Interviewer: The target is the lumazine-binding protein of Mycolicibacterium mucogenicum: MVLVAGIGAYAYWHDHERAKQVAEIRKVINQFADASDTADTKKMATLMCREEAAQFTSDVPNASDVGPIVPGQRQAVEIAYVVIKDDTAMVGVTRPPLPTVNFDLKRENGTWKLCNA

The starting design is a 66-residue minibinder: NNKTKEEIKKEISEYLEKFKKKLEEILEKIEKLYKDGKISEKKYKSKKSLYSFMLDGAKNFLIQLQ

This is the structural model for those sequences.
Amino acid sequence: MVLVAGIGAYAYWHDHERAKQVAEIRKVINQFADASDTADTKKMATLMCREEAAQFTSDVPNASDVGPIVPGQRQAVEIAYVVIKDDTAMVGVTRPPLPTVNFDLKRENGTWKLCNA
Amino acid sequence: NNKTKEEIKKEISEYLEKFKKKLEEILEKIEKLYKDGKISEKKYKSKKSLYSFMLDGAKNFLIQLQ
């Protein structure tokens, strides 16, 4: 009885923690897609790990404020899968009608970041 | 100084064209690095996926501004 109750509590806590990590990753992907669609290069860089952000900002200088016009219709962004292994993750991202592509993420200082380094 | 809606659209469009061009240049660099054997196939695919995603977004935004 005690072992069964302990297994159930552990499984519940583990599922809750995974769901929290998945939600944080979804937020990063959605924030990045929004920033990318509006060419907000400063926001994009904040969502990348240190190494990726350094490479990105050297190639794409910080842009001025994009202004008040934002696309009236955002492209849908779907997350097909999330695979988490320790401090790394792979995320399947779909922007219909394009096929699913894989994004790599790394947890850096407690936050998930896009990272291909 | 109040800008018209058309003036704001033009400024955003010009900015997005520059951003799109920079993304195309980055994708060309990624292709060259892979062709020259300077990055692995895994890193190449990962970088290409990320920067192609950005490029597709910029193209879609430009279409909506037309």

Where do they meet?

Designer: Two binder helices lie against the target. The first reaches the target's A39, T41, M44 and the loop around V66 and I69. The second covers its F32, R95 and F103 and extends to Q73. All structures and outcomes here are computed, not measured, so real binding may differ.

Interviewer: The opening round swaps I to E at position 12 and M to A at position 54. Would the binder be expected to bind better or worse?

Designer: Better, and this becomes the baseline. On the first helix, E12 keeps contact with the target's I69 but lets go of V66. On the second, M54 lies against the target's F32, M44 and F56, whereas A54 only grazes that area. Binder L16, F19 and L50 gain contacts, perhaps because the helices settle closer, but neither swap can be credited alone.

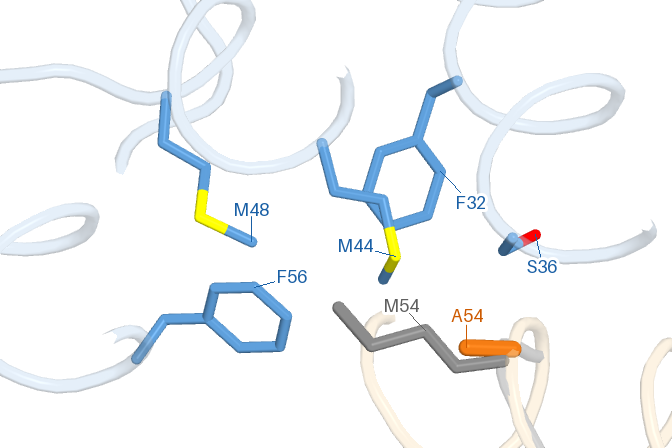
M to A at position 54 near target F32, M44 and F56, with the old side chain gray, the new one orange and target residues blue. Here and below, any dashes link polar atoms that lie close in one sampled model; a bond that most other predictions lack is treated as absent in the text.

Interviewer: Is F to M at position 61 a predicted upgrade?

Designer: Yes, an upgrade, and it joins the baseline. The ring on the second helix touches the target's D37, T38, I69 and P71, while methionine keeps only D37 and P71. A flexible chain may suit this loop better than a bulky ring.

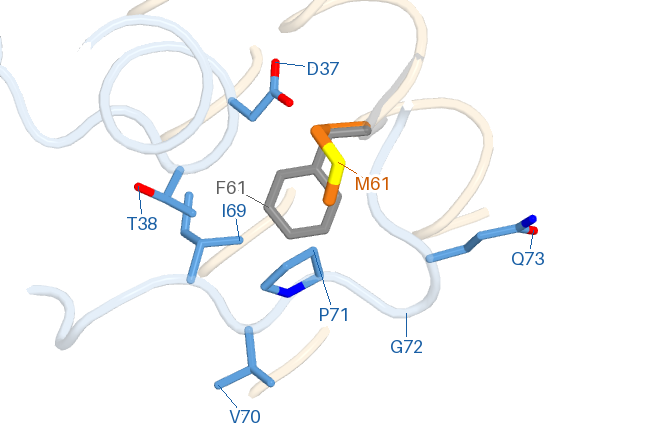
F to M at position 61, with target D37, T38, I69 and P71.

Interviewer: Does L to V at position 50 favour predicted binding or disfavour it?

Designer: Neither, it seems, so leucine stays. Valine still meets the target's F32 and F103, though it loses L114, and binder K47 loses its salt bridge to target E52. Keeping a hydrophobic group against the two rings may be enough.

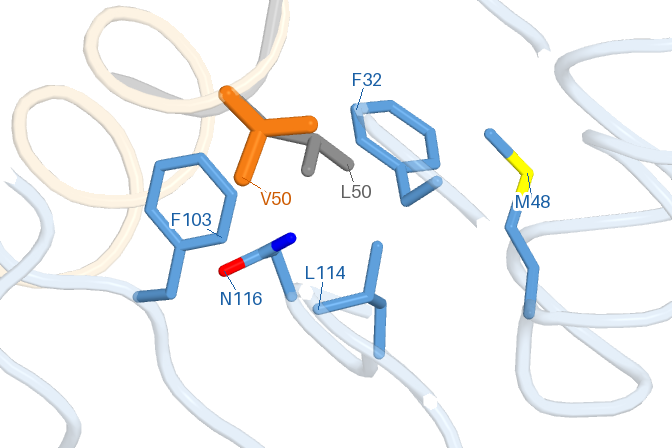
L to V at position 50, with target F32, F103 and L114.

Interviewer: Is D to Y at position 56 predicted to strengthen or weaken binding?

Designer: Neither; predicted binding stays about the same, and aspartate remains. Both side chains rest on the target's L98. Tyrosine also reaches its R95, to no evident benefit.

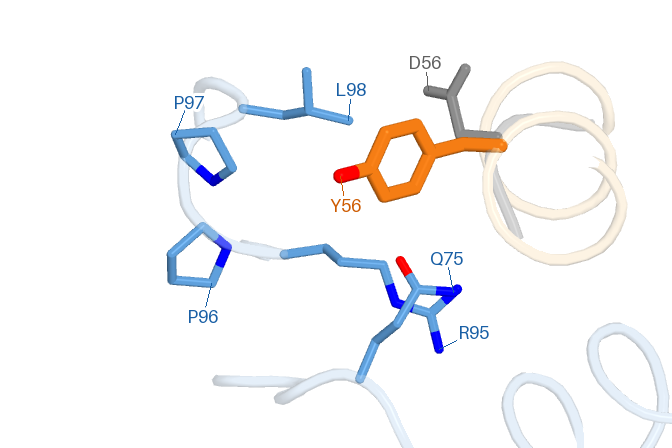
D to Y at position 56, with target R95 and L98.

Interviewer: Say whether I to A at position 26, together with F to M at position 53, hurts or helps.

Designer: It hurts predicted binding badly, so both are dropped. On the first helix, A26 keeps the target's D59 but loses F56. On the second, M53 keeps the target's F32, A33 and F103 and adds a backbone hydrogen bond to S36, but loses V93 and R95. Binder Y15 also loses packing. Thinner hydrophobic coverage is a plausible cause, though the blame cannot be divided.

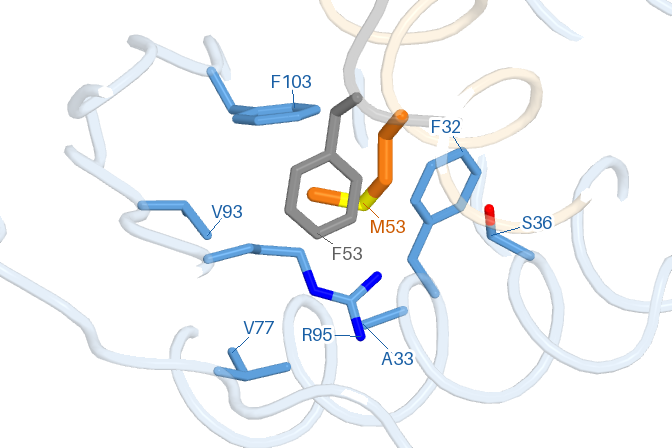
F to M at position 53, with target F32, A33, V93, R95 and F103.

Interviewer: Does G to R at position 57 compromise recognition of the target?

Designer: Yes, in the model it does, so glycine stays. Glycine only brushes the target's D37, Q75 and R95. Arginine forms a salt bridge with D37 and a hydrogen bond with Q75, but brings its positive charge close to R95. Binder F53 also loses target V93. Repulsion and crowding may outweigh the new bonds.

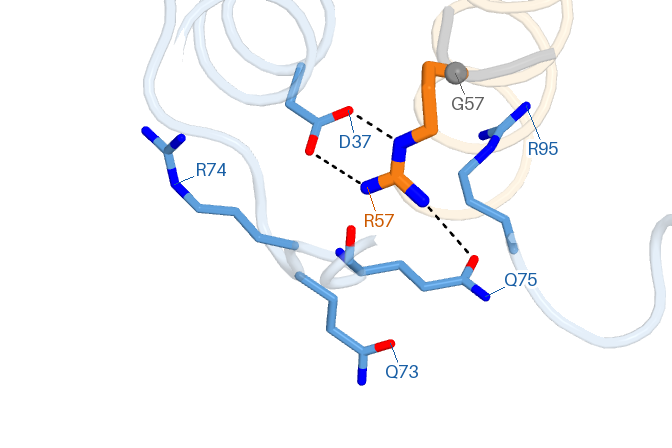
G to R at position 57, with target D37, Q75 and R95.

Interviewer: Would predicted binding be better or worse after F to Y at position 53 alone?

Designer: Worse, apparently, and the baseline keeps phenylalanine. Tyrosine hydrogen-bonds to the target's R95 but gives up F32 and V93. The hydroxyl probably draws the ring away from its best fit in this largely hydrophobic pocket.

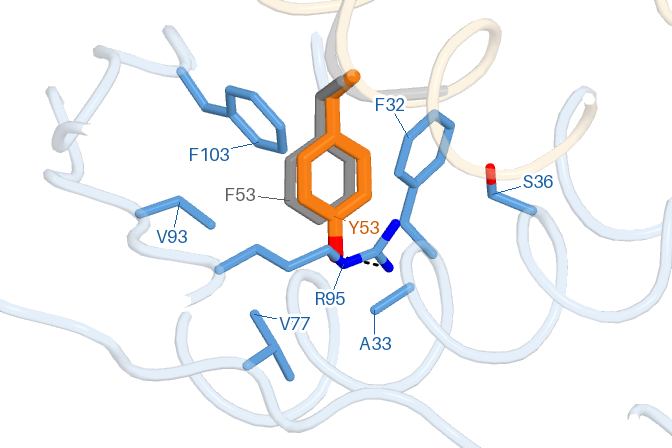
F to Y at position 53, with target F32, V93, R95 and F103.

Interviewer: Is F to K at position 19 an upgrade?

Designer: No, a large predicted downgrade, and it is discarded. Phenylalanine anchors the first helix on the target's S36, A39, T41 and M44. With lysine the binder shifts: K19 lies along the target's V66 to I69 loop, bonding to its backbone, and binder Y15 loses target A39. A charged chain seems unable to replace the ring on its original patch.

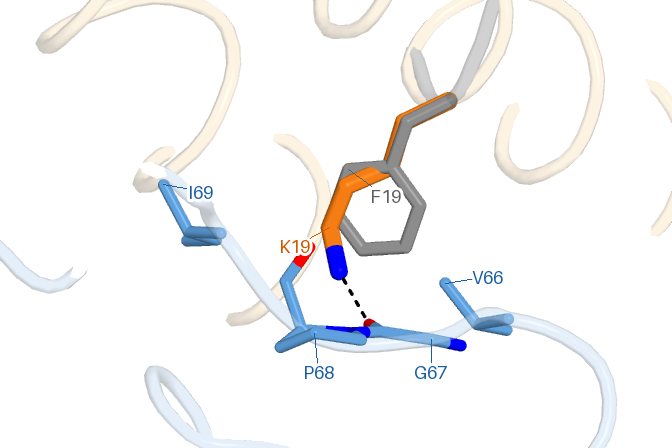
F to K at position 19, with the old binder laid onto the new pose beside target V66, G67, P68 and I69.

Interviewer: Does D to V at position 56 favour binding or disfavour it?

Designer: Neither, by the prediction, so the baseline stands. Valine touches the target's L98 just as aspartate does. With tyrosine also tolerated, this position seems to need neither charge nor a particular size.

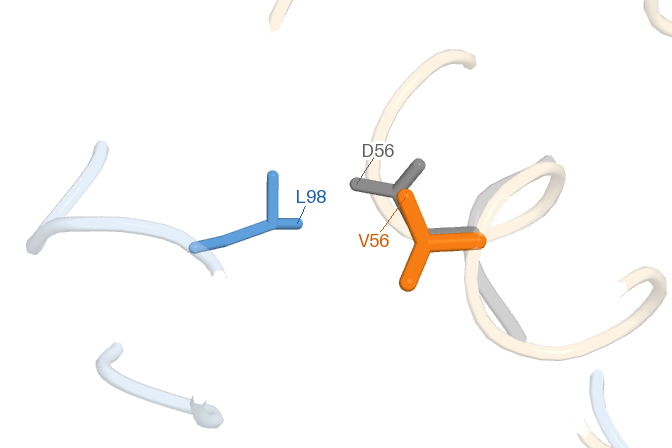
D to V at position 56, with target L98.

Interviewer: Are E to F at position 12 and Q to Y at position 64, together, predicted to strengthen or weaken binding?

Designer: Neither; it comes out about the same, and the pair is not kept. Position 12 trades the target's I69 for T38 and P68. Q64 bonds to the backbone of target G72 and Q73, whereas Y64 bonds to and rests on Q73 alone. These may be even exchanges, or opposing effects that cancel.

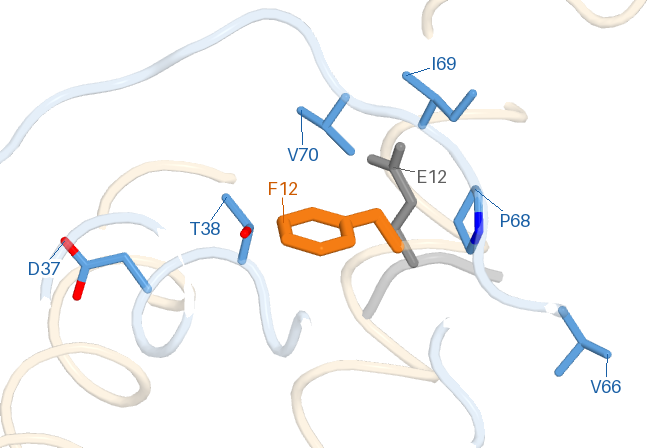
E to F at position 12, with target T38, P68 and I69.

Interviewer: Say whether M to Q at position 61 hurts or helps.

Designer: It helps predicted binding and enters the baseline. Glutamine keeps methionine's contacts with the target's D37 and P71, adds G72, and hydrogen-bonds to the backbone of G72 and Q73. A similarly slender chain with an amide tip likely suits the loop's exposed backbone. Binder E12 also gains a bond to the backbone of target V70, and binder F53 reaches target V77.

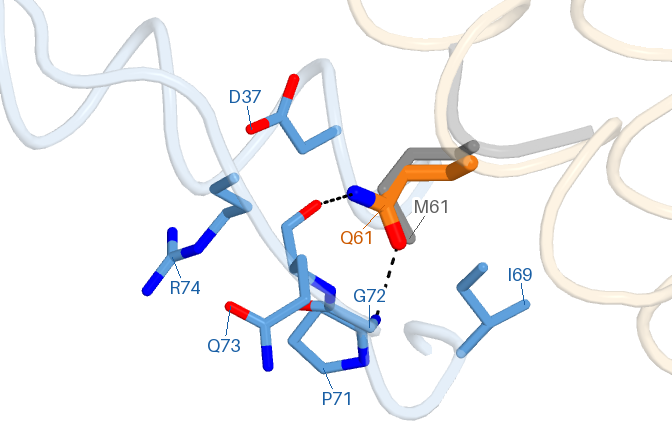
M to Q at position 61, with target D37, P71, G72 and Q73.

Interviewer: Does F to Y at position 19 compromise recognition?

Designer: No, predicted recognition is unaffected, and phenylalanine stays. Tyrosine preserves the packing on the target's S36, A39, T41 and M44, adding a hydrogen bond to the S36 backbone. Taken with lysine, this suggests that the ring matters and the hydroxyl is optional.

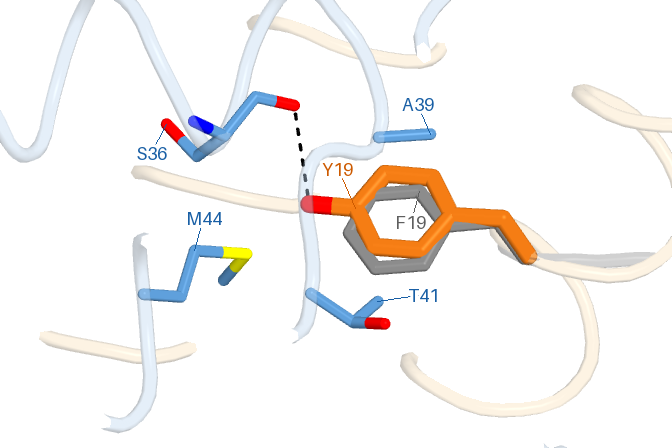
F to Y at position 19, with target S36, A39, T41 and M44.

Interviewer: Would the binder do better or worse after D to P at position 56 and A to M at position 58?

Designer: Far worse, the model says, and neither is kept. Proline retains the target's L98 and adds P97, while position 58 only skims its S36 and D37 either way. Yet binder L16, F19 and I26 each lose a contact. Proline lacks the backbone NH that a helix relies on and may distort the second helix, though methionine could contribute too.

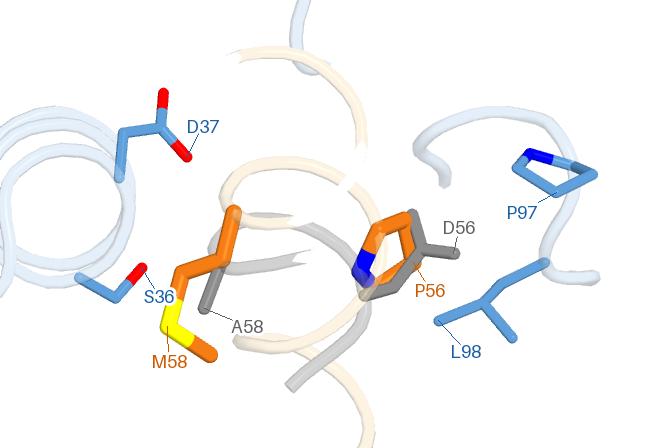
D to P at position 56 and A to M at position 58, with target S36, D37, P97 and L98.

Interviewer: Is S to M at position 46 an upgrade?

Designer: No, more of a sidegrade in the prediction, so serine stays. On the second helix, it hydrogen-bonds to the target's D104 and N116. Methionine instead lies along the target's strand from N102 to D104, and that packing may offset the lost bonds.

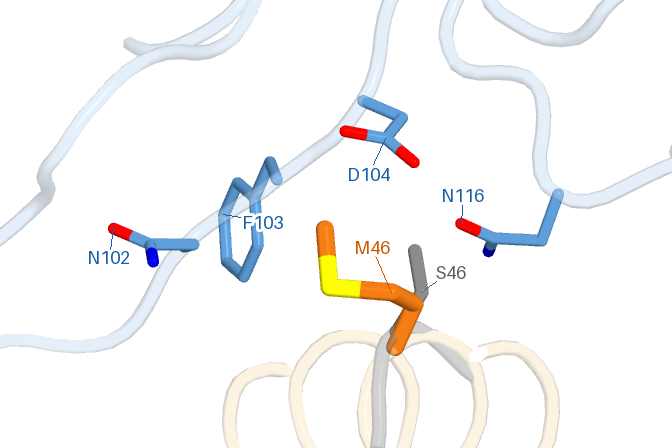
S to M at position 46, with target N102, F103, D104 and N116.

Interviewer: Does S to Q at position 46 favour binding or disfavour it?

Designer: Neither is expected, and the baseline is unchanged. Glutamine keeps the bond to the target's D104 and still touches N116, without bonding to it. This spot appears to accept polar and nonpolar chains alike.

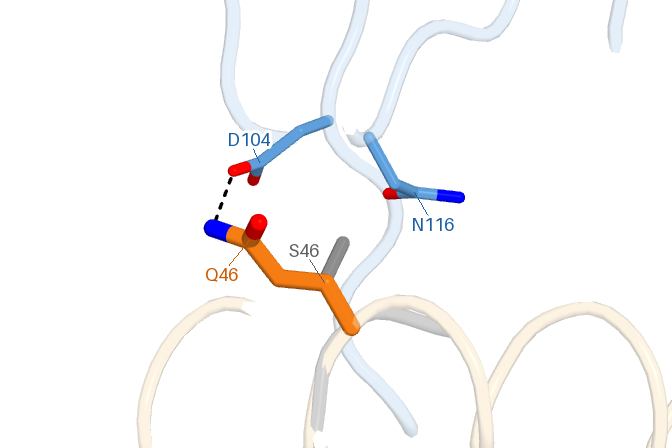
S to Q at position 46, with target D104 and N116.

Interviewer: Is Q to Y at position 61 predicted to strengthen or weaken binding?

Designer: Predicted to weaken it greatly, so glutamine stays. Tyrosine reaches the target's I69 and bonds to the V70 backbone, but forfeits the bonds to G72 and Q73. Binder L16 also loses target I69. As with phenylalanine, a ring here seems to fit the loop less well than a slender chain.

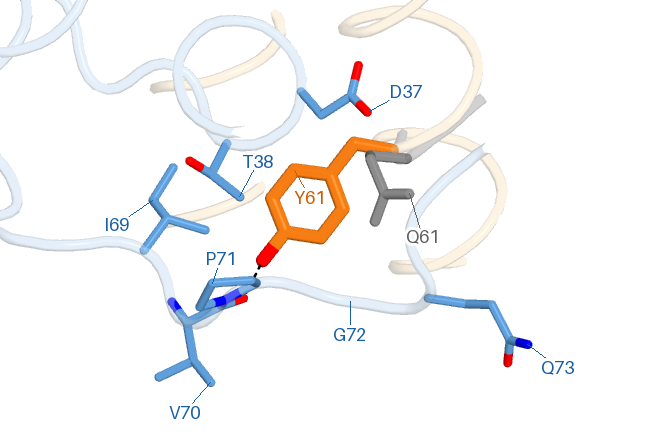
Q to Y at position 61, with target I69, V70, G72 and Q73.

Interviewer: Say whether Q to M at position 64, with L to Q at position 65, hurts or helps.

Designer: It hurts in the model, and both are dropped. M64 adds contact with the target's Q75 but loses the hydrogen bond to the Q73 backbone. Position 65 has only faint contact with the target either way. The lost bond may matter, since glutamine and tyrosine at 64 both bond to Q73, but the two swaps are not separated.

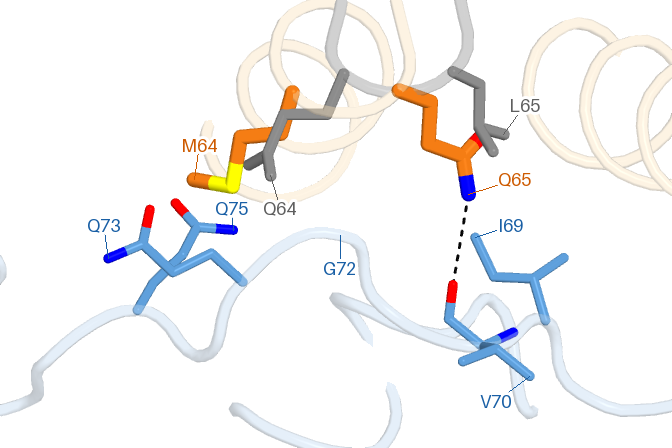
Q to M at position 64 and L to Q at position 65, with target I69, V70, G72, Q73 and Q75.

Interviewer: Which design comes out best overall?

Designer: The one carrying I to E at position 12, M to A at position 54 and F to Q, by way of M, at position 61. It is predicted to bind far better than the start, with a confidently modelled interface: NNKTKEEIKKEESEYLEKFKKKLEEILEKIEKLYKDGKISEKKYKSKKSLYSFALDGAKNQLIQLQ

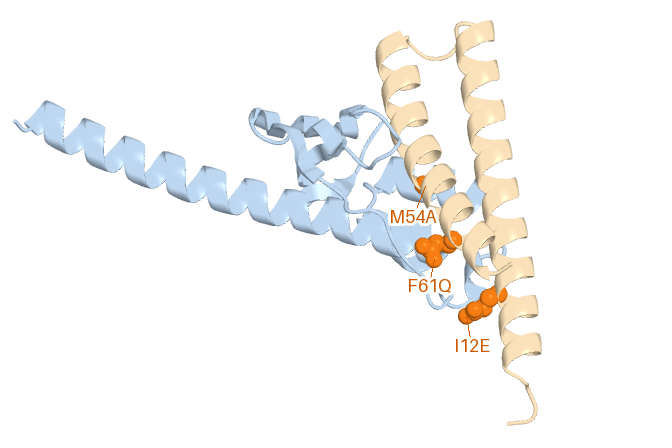
The whole final complex, with the target pale blue, the binder pale orange and side chains that differ from the start as orange spheres.

Interviewer: What does this target want from a binder?

Designer: The predictions favour two aromatic anchors: phenylalanine or tyrosine at binder position 19, against target A39, T41 and M44, and phenylalanine at 53, among target F32, V93 and F103. Binder L50 and I26 add hydrophobic packing, and valine also serves at 50. At the target's G72 and Q73 loop, they favour glutamine at binder position 61, and probably a hydrogen-bonding partner at 64. E12 and A54 are supported as a pair, while positions 46 and 56 are fairly permissive.

They disfavour lysine at binder position 19, tyrosine at 53, arginine at 57 and aromatic rings at 61. Proline at 56 and alanine at 26 are suspect too, though each appears only alongside another swap.